A patch that mixes charged side chains with greasy ones poses an awkward problem: a binder has to cover the nonpolar surface without stranding charges that were comfortable in water. The site here, on a bacterial enzyme of the antibiotic biosynthesis monooxygenase superfamily, was such a patch, with helices lying beside an exposed strand. The binder was a nanobody. All structures and changes in binding below were computed, and none was measured.

Target: MAVIYEVSLSVDRAIEAEYRAWLDEHIRAMRALPGFTSAVLYDVLDPPPPAGQFAICVRYRVLDQAALETYLREHAPRMRAEGERRFAGRFRASRRVLRSIAAH

Starting nanobody: QVQLQESGGGLVQPGGSLRLSCAASGSNARILDAGWYRQAPGKQREQVATIYSSGSTEYADSVKGRFTISRDNAKNTVYLQMNSLKPEDTAVYYCNAYLQLSRYTWRDSWGQGTQVTVSS

Predicted structure:
């Protein structure tokens, strides 16, 4: 059963161009991981971000929960560390996992 | 709400030692990965040390052999032992942790910082 791995980001606007360029490359690296089948990048319109920041959201489609658990165990510390090394203190992230239960 | 609280900063002479602590307060949040970062005036925040849920550690080259990161899972606390301190280590030190809030929810969290000043 496919799952959505959702990453919500709030980022200092002063680094917007650099952060967006880095994020595109980061998403491509994530898409190369086993079981990561697609990614969609969103601007967040509501709630509005705090002043001086912009808000974006990435939703990765993952083949199943087992593939996500492998990612979280074996790759996530490294992938998270890349952003922290470059942009520590200039962004905040939160994450959740979603499963589709119906389509309408 | 989960908060990270740093302690142990202060003024110390060159060659001295300090031990920083970072505790996660609030119900149901568990530290998975955690680390210490520092920011000197006019400089970007930089990684100092990271400890992963596996127990693996990483250090910035500038602190290897002098600093040791450790954790106490029962107290939900991460420590940084800083030995052989130099004036270049003067900075605000921030705790960062990847927290598990539920089986399916995680959040990066930052402390407010603690000042470390190394001067004669």
């Amino acid at each position: 059963m496919a799952v959505i791995y959702e990453v919500s980001l709030s980022v200092d606007r002063a680094i917007e161009a650099e952060y967006r360029a880095w994020l595109d490359e980061h998403i491509r690296a994530m898409r190369a991981l086993p079981g990561f089948t697609s990614a969609v990048l969103y601007d967040v319109l509501d709630p509005p971000p705090p002043a001086g920041q912009f808000a974006i959201c990435v939703r990765y489609r993952v083949l199943d929960q087992a593939a996500l658990e492998t990612y979280l165990r074996e790759h996530a510390p490294r992938m998270r560390a890349e952003g922290e090394r470059r942009f520590a203190g200039r962004f905040r992230a939160s994450r959740r996992v979603l499963r589709s239960i119906a389509a309408h | 709400q989960v908060q990270l609280q740093e302690s142990g900063g202060g003024l110390v002479q060159p060659g001295g030692s300090l031990r920083l602590s970072c505790a996660a307060s609030g119900s149901n949040a568990r530290i998975l990965d955690a680390g210490w970062y520092r920011q000197a005036p006019g400089k970007q925040r930089e990684q100092v040390a990271t400890i992963y849920s596996s127990g693996s550690t990483e250090y910035a080259d500038s602190v290897k052999g002098r600093f040791t990161i450790s954790r106490d899972n029962a107290k939900n606390t991460v420590y940084l032992q800083m030995n052989s301190l130099k004036p270049e280590d003067t900075a605000v030190y921030y705790c960062n942790a990847y927290l598990q809030l539920s089986r399916y929810t995680w959040r990066d969290s930052w402390g407010q910082g603690t000042q470390v000043t190394v001067s004669s």

Residues are numbered sequentially along each chain, without an antibody scheme. Each round changed the baseline, the best nanobody so far.

In the starting model, the binder's CDR3 loop ran along the target's strand, with Tyr104, Trp106 and Asp108 making backbone hydrogen bonds to target Val97, Arg95 and Ala93, respectively.

## Round 1

Glutamate 58 to valine, asparagine 96 to serine, tyrosine 98 to histidine and aspartate 108 to arginine made predicted binding much weaker. Binder Tyr98 had rested against the target's Arg80 and Arg95, and Asp108 had formed a salt bridge with Arg95. Reversing that charge may have introduced repulsion, but the variant had no reliable pose, and no change was tested alone.

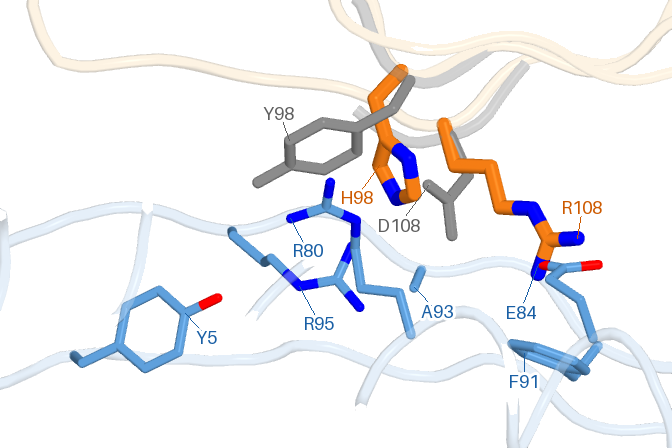
Aspartate 108 to arginine and tyrosine 98 to histidine, overlaid on the earlier pose near target Arg80 and Arg95, with old side chains gray, new ones orange and target residues blue. Throughout, dashed lines are the polar contacts of just the one model drawn; a bond that most other predictions lack is treated as absent in the text.

## Round 2

Tyrosine 52 to glutamate, tyrosine 98 to asparagine, tyrosine 104 to tryptophan and aspartate 108 to glycine were together predicted to be very harmful. The three tyrosines had covered target Pro77, the two arginines and Val97, respectively. The model could not place this variant, perhaps because it had lost two rings and a salt bridge.

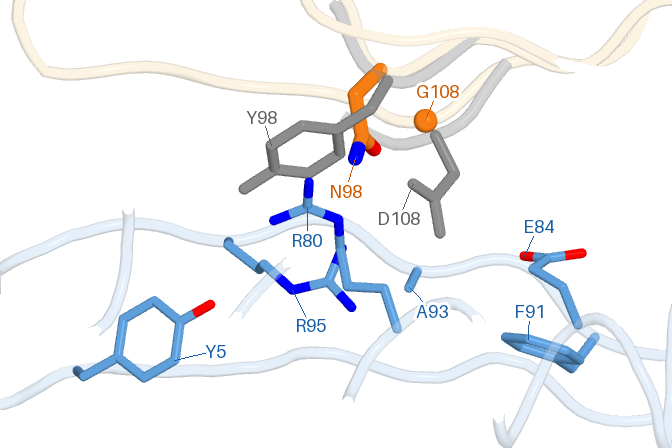
Aspartate 108 to glycine and tyrosine 98 to asparagine, overlaid on the earlier pose near target Arg80 and Arg95.

## Round 3

With tyrosine 52 to isoleucine, tyrosine 98 to aspartate, tyrosine 104 to isoleucine and tryptophan 106 to glutamate, predicted affinity fell sharply. Binder Trp106 had lain across target Leu72, Arg95 and Val97, a largely greasy surface that should suit a carboxylate poorly. With four aromatics gone and the pose uncertain, the cause could not be narrowed down.

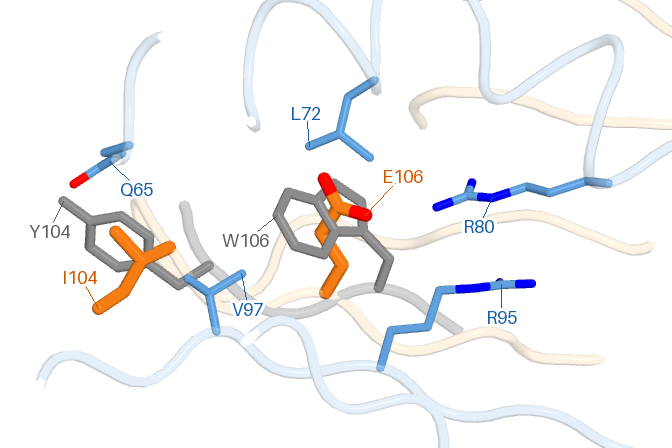
Tryptophan 106 to glutamate and tyrosine 104 to isoleucine, with target Leu72, Arg95 and Val97.

## Round 4

Aspartate 33 to glutamine, in CDR1, was expected to hurt. The aspartate had touched target Pro77 and paired with Arg80, whereas the glutamine variant found no dependable pose. An amide can hydrogen-bond but is neutral, which suggested that the charge mattered.

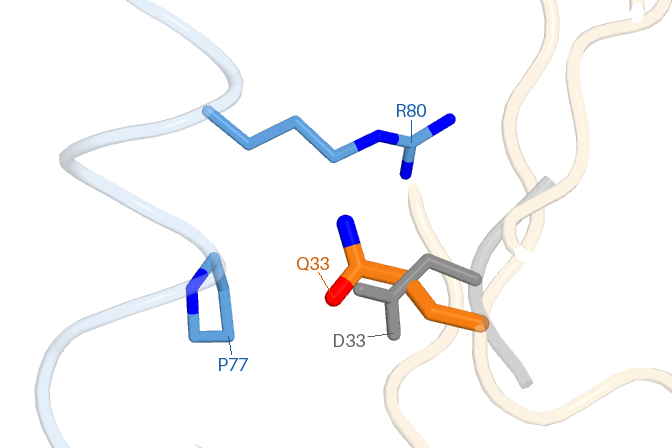
Aspartate 33 to glutamine, with target Pro77 and Arg80.

## Round 5

Tyrosine 98 to isoleucine left the nanobody far less likely to bind, by the model. No convincing pose remained. A flat ring can lie against arginines such as the target's Arg80 and Arg95, and a branched aliphatic side chain was probably a poor substitute.

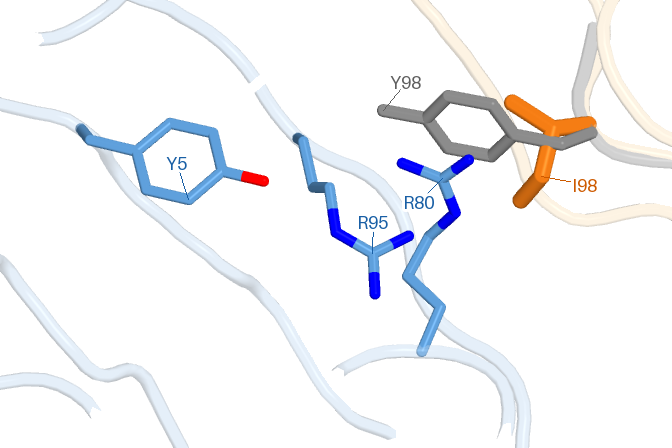
Tyrosine 98 to isoleucine, overlaid on the earlier pose near target Arg80 and Arg95.

## Round 6

Glutamate 58 to histidine, tyrosine 104 to phenylalanine and aspartate 108 to asparagine greatly weakened predicted binding. Binder Glu58 had no steady partner, while the other two changes removed a hydroxyl near target Val97 and the charge facing Arg95. Either might have mattered, but the pose was too uncertain to tell.

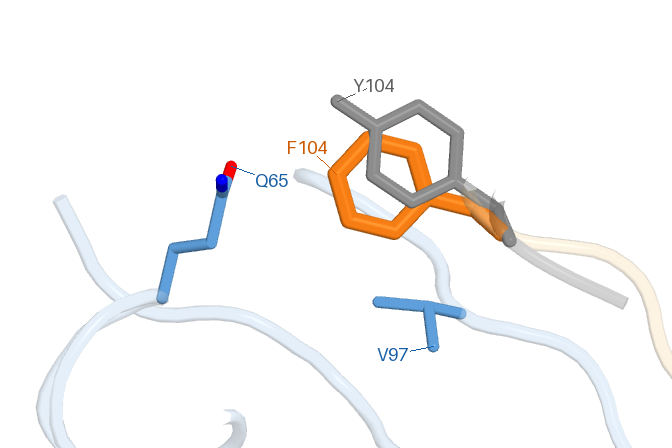
Tyrosine 104 to phenylalanine, with target Gln65 and Val97.

## Round 7

Tyrosine 52 to leucine, glutamate 58 to serine and arginine 103 to lysine raised predicted affinity, and this became the baseline. The new residues did little directly: Leu52 grazed target Ala81, Ser58 had no steady contact, and Lys103 brushed Gln65 and Glu69.

The pose shifted, however. Binder Tyr37 now lay against target Gly89, Tyr98 hydrogen-bonded to Arg95, and Tyr104 packed against Gln65. The binder gave up Arg45's contact with Ala88, Tyr104's backbone bond to Val97 and Asp108's salt bridge. The gain probably came from this reseating, which could not be traced to one change.

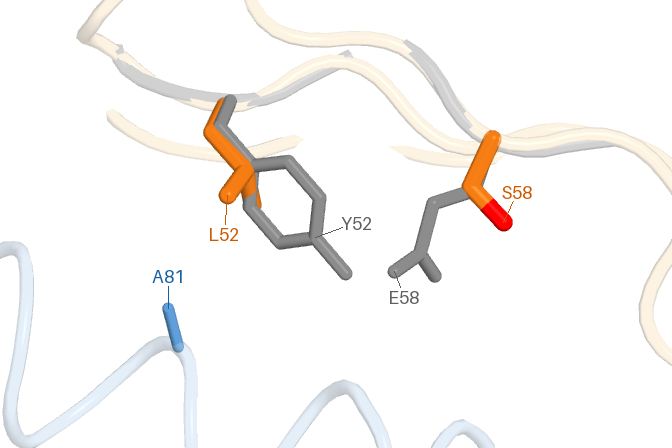
Tyrosine 52 to leucine and glutamate 58 to serine near target Ala81, with the old binder overlaid on the new pose.

## Round 8

Leucine 32 to isoleucine, aspartate 33 to glutamate, tyrosine 104 to tryptophan and aspartate 108 to glutamate were expected to hurt badly. In the baseline, binder Tyr104 hydrogen-bonded to target Gln65 and Glu69 while covering Leu72 and Val97. A bulkier ring and two longer acids may have spoiled the fit, though no trustworthy pose showed how.

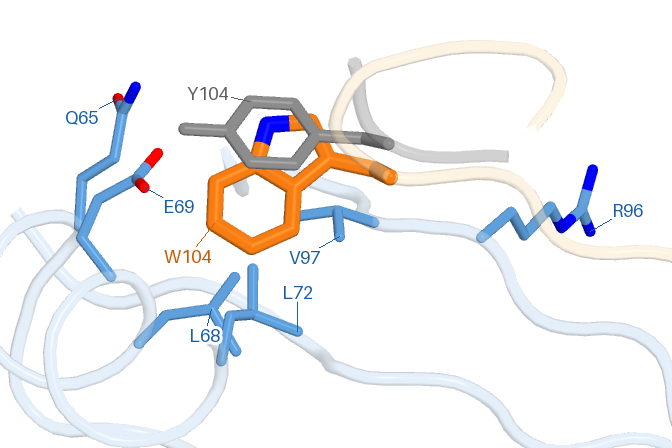
Tyrosine 104 to tryptophan, overlaid on the earlier pose near target Gln65, Glu69, Leu72 and Val97.

## Round 9

After serine 53 to leucine, serine 58 to glutamate, threonine 105 to glutamine and arginine 107 to valine, predicted binding was far weaker. Of the old residues, only Arg107 had made a firm contact, with target Ser94. The variant could not be placed reliably, and these sparse contacts did not explain so large a drop.

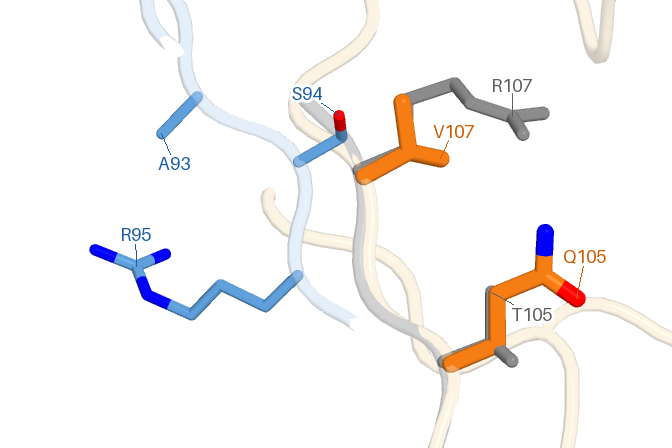
Arginine 107 to valine and threonine 105 to glutamine, with target Ser94 and Arg95.

## Round 10

Leucine 32 to tyrosine, tyrosine 104 to glutamate, arginine 107 to methionine and aspartate 108 to methionine were predicted to be severely harmful, leaving no credible pose. Binder Glu104 would have put an acid beside target Glu69, and Met108 replaced a residue that had leaned on Arg92 and bonded to Ala93's backbone. Both were plausible causes.

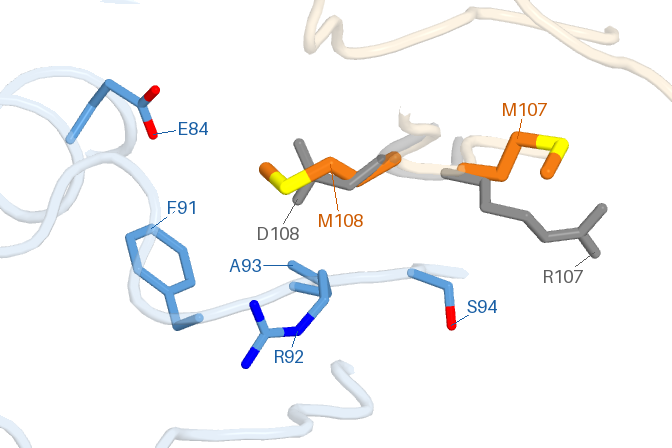
Aspartate 108 and arginine 107 each changed to methionine, overlaid on the earlier pose near target Arg92, Ala93 and Ser94.

## Round 11

Leucine 52 to tyrosine, serine 54 to aspartate, serine 58 to aspartate and asparagine 96 to threonine strengthened predicted binding and were carried forward. In CDR2, the restored Tyr52 spread over target Ala81, Glu84 and Arg85, where leucine had only grazed Ala81. Binder Asp58 gained a salt bridge with Arg85, and Tyr104 recovered its backbone bond to Val97 in this model. Asp54 and Thr96 made no steady contacts. The ring and acid engaging one helix were the likeliest explanation, although neither was isolated.

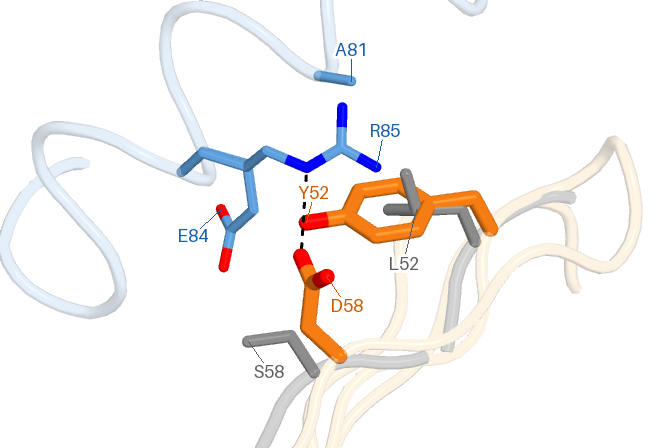
Leucine 52 to tyrosine and serine 58 to aspartate, with target Ala81, Glu84 and Arg85.

## Round 12

Threonine 105 to tyrosine was predicted to be helpful and joined the baseline. Threonine had just reached target Arg95, and tyrosine lightly touched Arg96 as well. Such faint contacts did not really explain the gain.

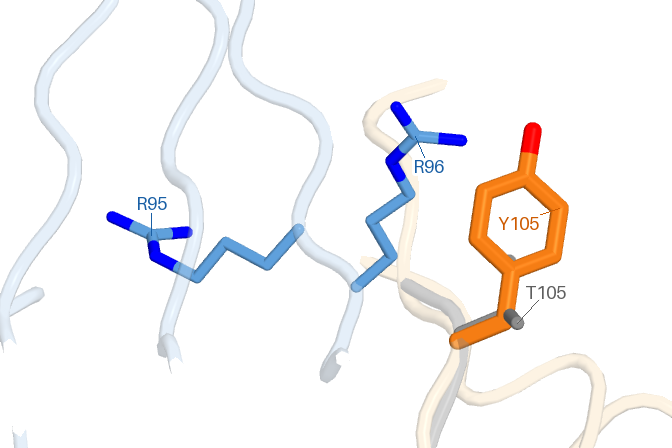
Threonine 105 to tyrosine, with target Arg95 and Arg96.

## Round 13

Tyrosine 98 to aspartate lowered predicted affinity steeply. The aspartate formed salt bridges with both target Arg80 and Arg95, but the ring's packing disappeared, and binder Trp106 lost contact with Val97. Charge pairs must pay for shedding water, and here they apparently could not replace a well-seated tyrosine.

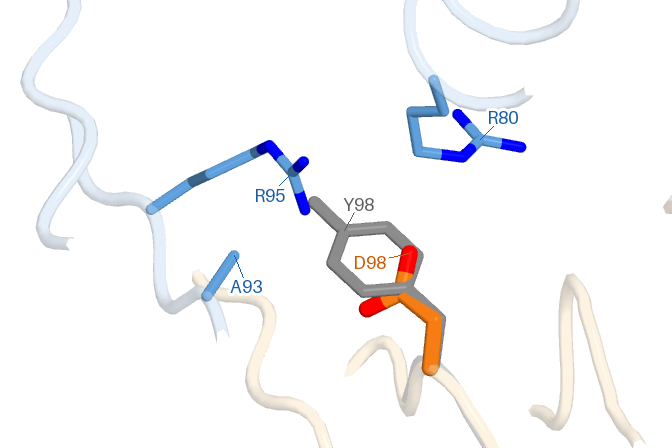
Tyrosine 98 to aspartate, with target Arg80 and Arg95.

## Round 14

Aspartate 33 to alanine made binding much less likely, by the model. The salt bridge to target Arg80 vanished, and the nanobody took a different pose, with alanine against Pro77. As in round 4, removing the charge seemed to remove an anchor.

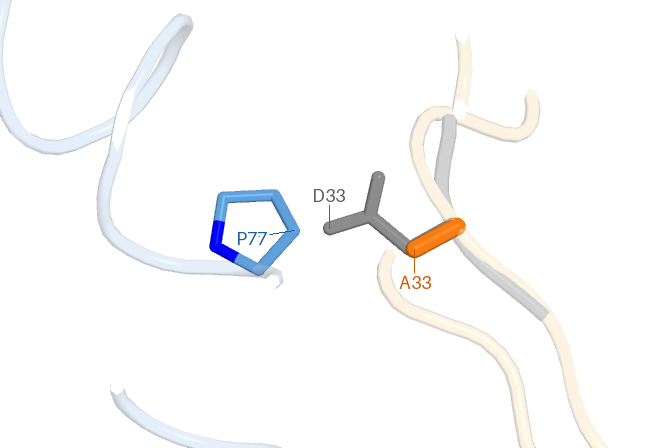
Aspartate 33 to alanine near target Pro77, with the old binder overlaid on the new pose.

## Round 15

Arginine 107 to lysine was predicted to be harmless but brought no gain, so the baseline kept arginine. Both long, basic side chains rested on target Ser94. Binder Ser56 lost a hydrogen bond to Arg85 at no evident cost.

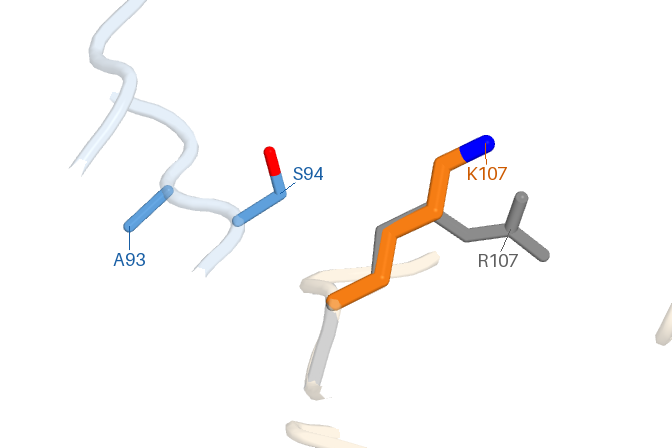
Arginine 107 to lysine, with target Ala93 and Ser94.

## Round 16

Predicted binding was much weaker with tyrosine 98 to aspartate, lysine 103 to asparagine and tyrosine 105 to leucine. No reliable pose emerged. Binder Lys103 and Tyr105 had touched the target only lightly, and round 13 suggested that losing Tyr98 could account for the drop by itself.

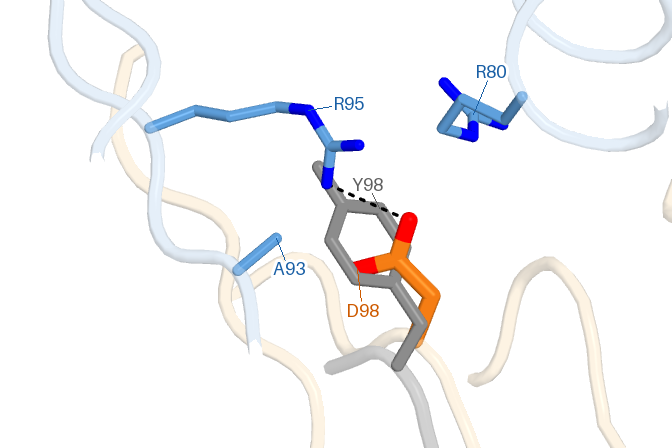
Tyrosine 98 to aspartate, with target Arg80, Ala93 and Arg95.

## Round 17

Tyrosine 98 to phenylalanine, tyrosine 104 to phenylalanine, tyrosine 105 to serine and aspartate 108 to glutamate were expected to hurt greatly. The phenylalanines kept the rings but lacked hydroxyls for the hydrogen bonds to target Arg95, Gln65 and Glu69. That loss may have contributed, but the other changes and an unresolved pose left it open.

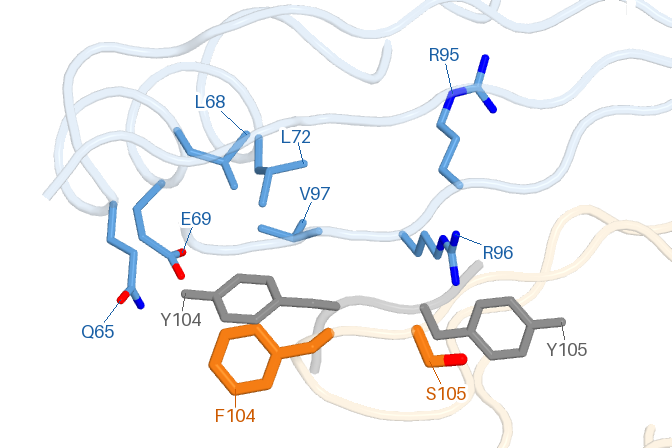
Tyrosine 104 to phenylalanine and tyrosine 105 to serine, overlaid on the earlier pose near target Gln65, Glu69 and Arg96.

The best design overall came from round 12, with a confidently modelled interface and far stronger predicted binding than the start. It differed by Asp54, Asp58, Thr96, Lys103 and Tyr105.

Final nanobody: QVQLQESGGGLVQPGGSLRLSCAASGSNARILDAGWYRQAPGKQREQVATIYSDGSTDYADSVKGRFTISRDNAKNTVYLQMNSLKPEDTAVYYCTAYLQLSKYYWRDSWGQGTQVTVSS

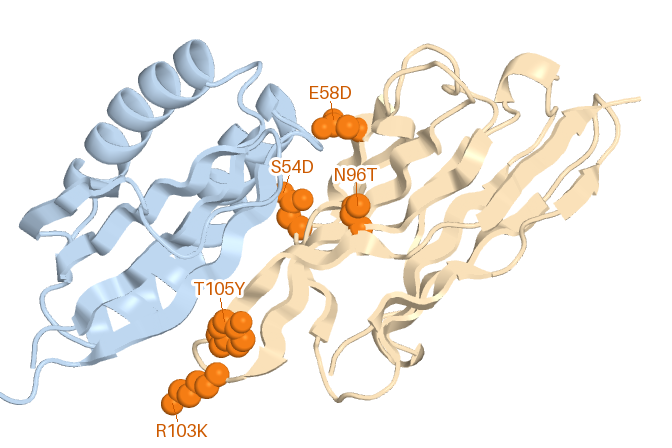
The final complex, with the target pale blue, the binder pale orange and side chains that differ from the start as orange spheres.

For this target, the predictions favored a CDR3 paired with the exposed strand through the backbones of binder Trp106 and Asp108, with Trp106 and Tyr104 covering target Leu72 and Val97. They favored tyrosine at binder positions 98 and 104, where both packing and hydrogen bonding were available, and at the peripheral 105. On the target's helix, they favored Asp33 facing Arg80, Asp58 facing Arg85 and Tyr52 over Ala81, while framework Tyr37 and Trp110 covered the loop around Gly89. Position 107 accepted arginine or lysine.

The clearest things to avoid were neutralizing binder position 33 and trading Tyr98 for an aliphatic or acidic residue, even one offering salt bridges. The preferences at 52, 58, 104, 106 and 108 were less certain, since they rested on modelled contacts and combined changes.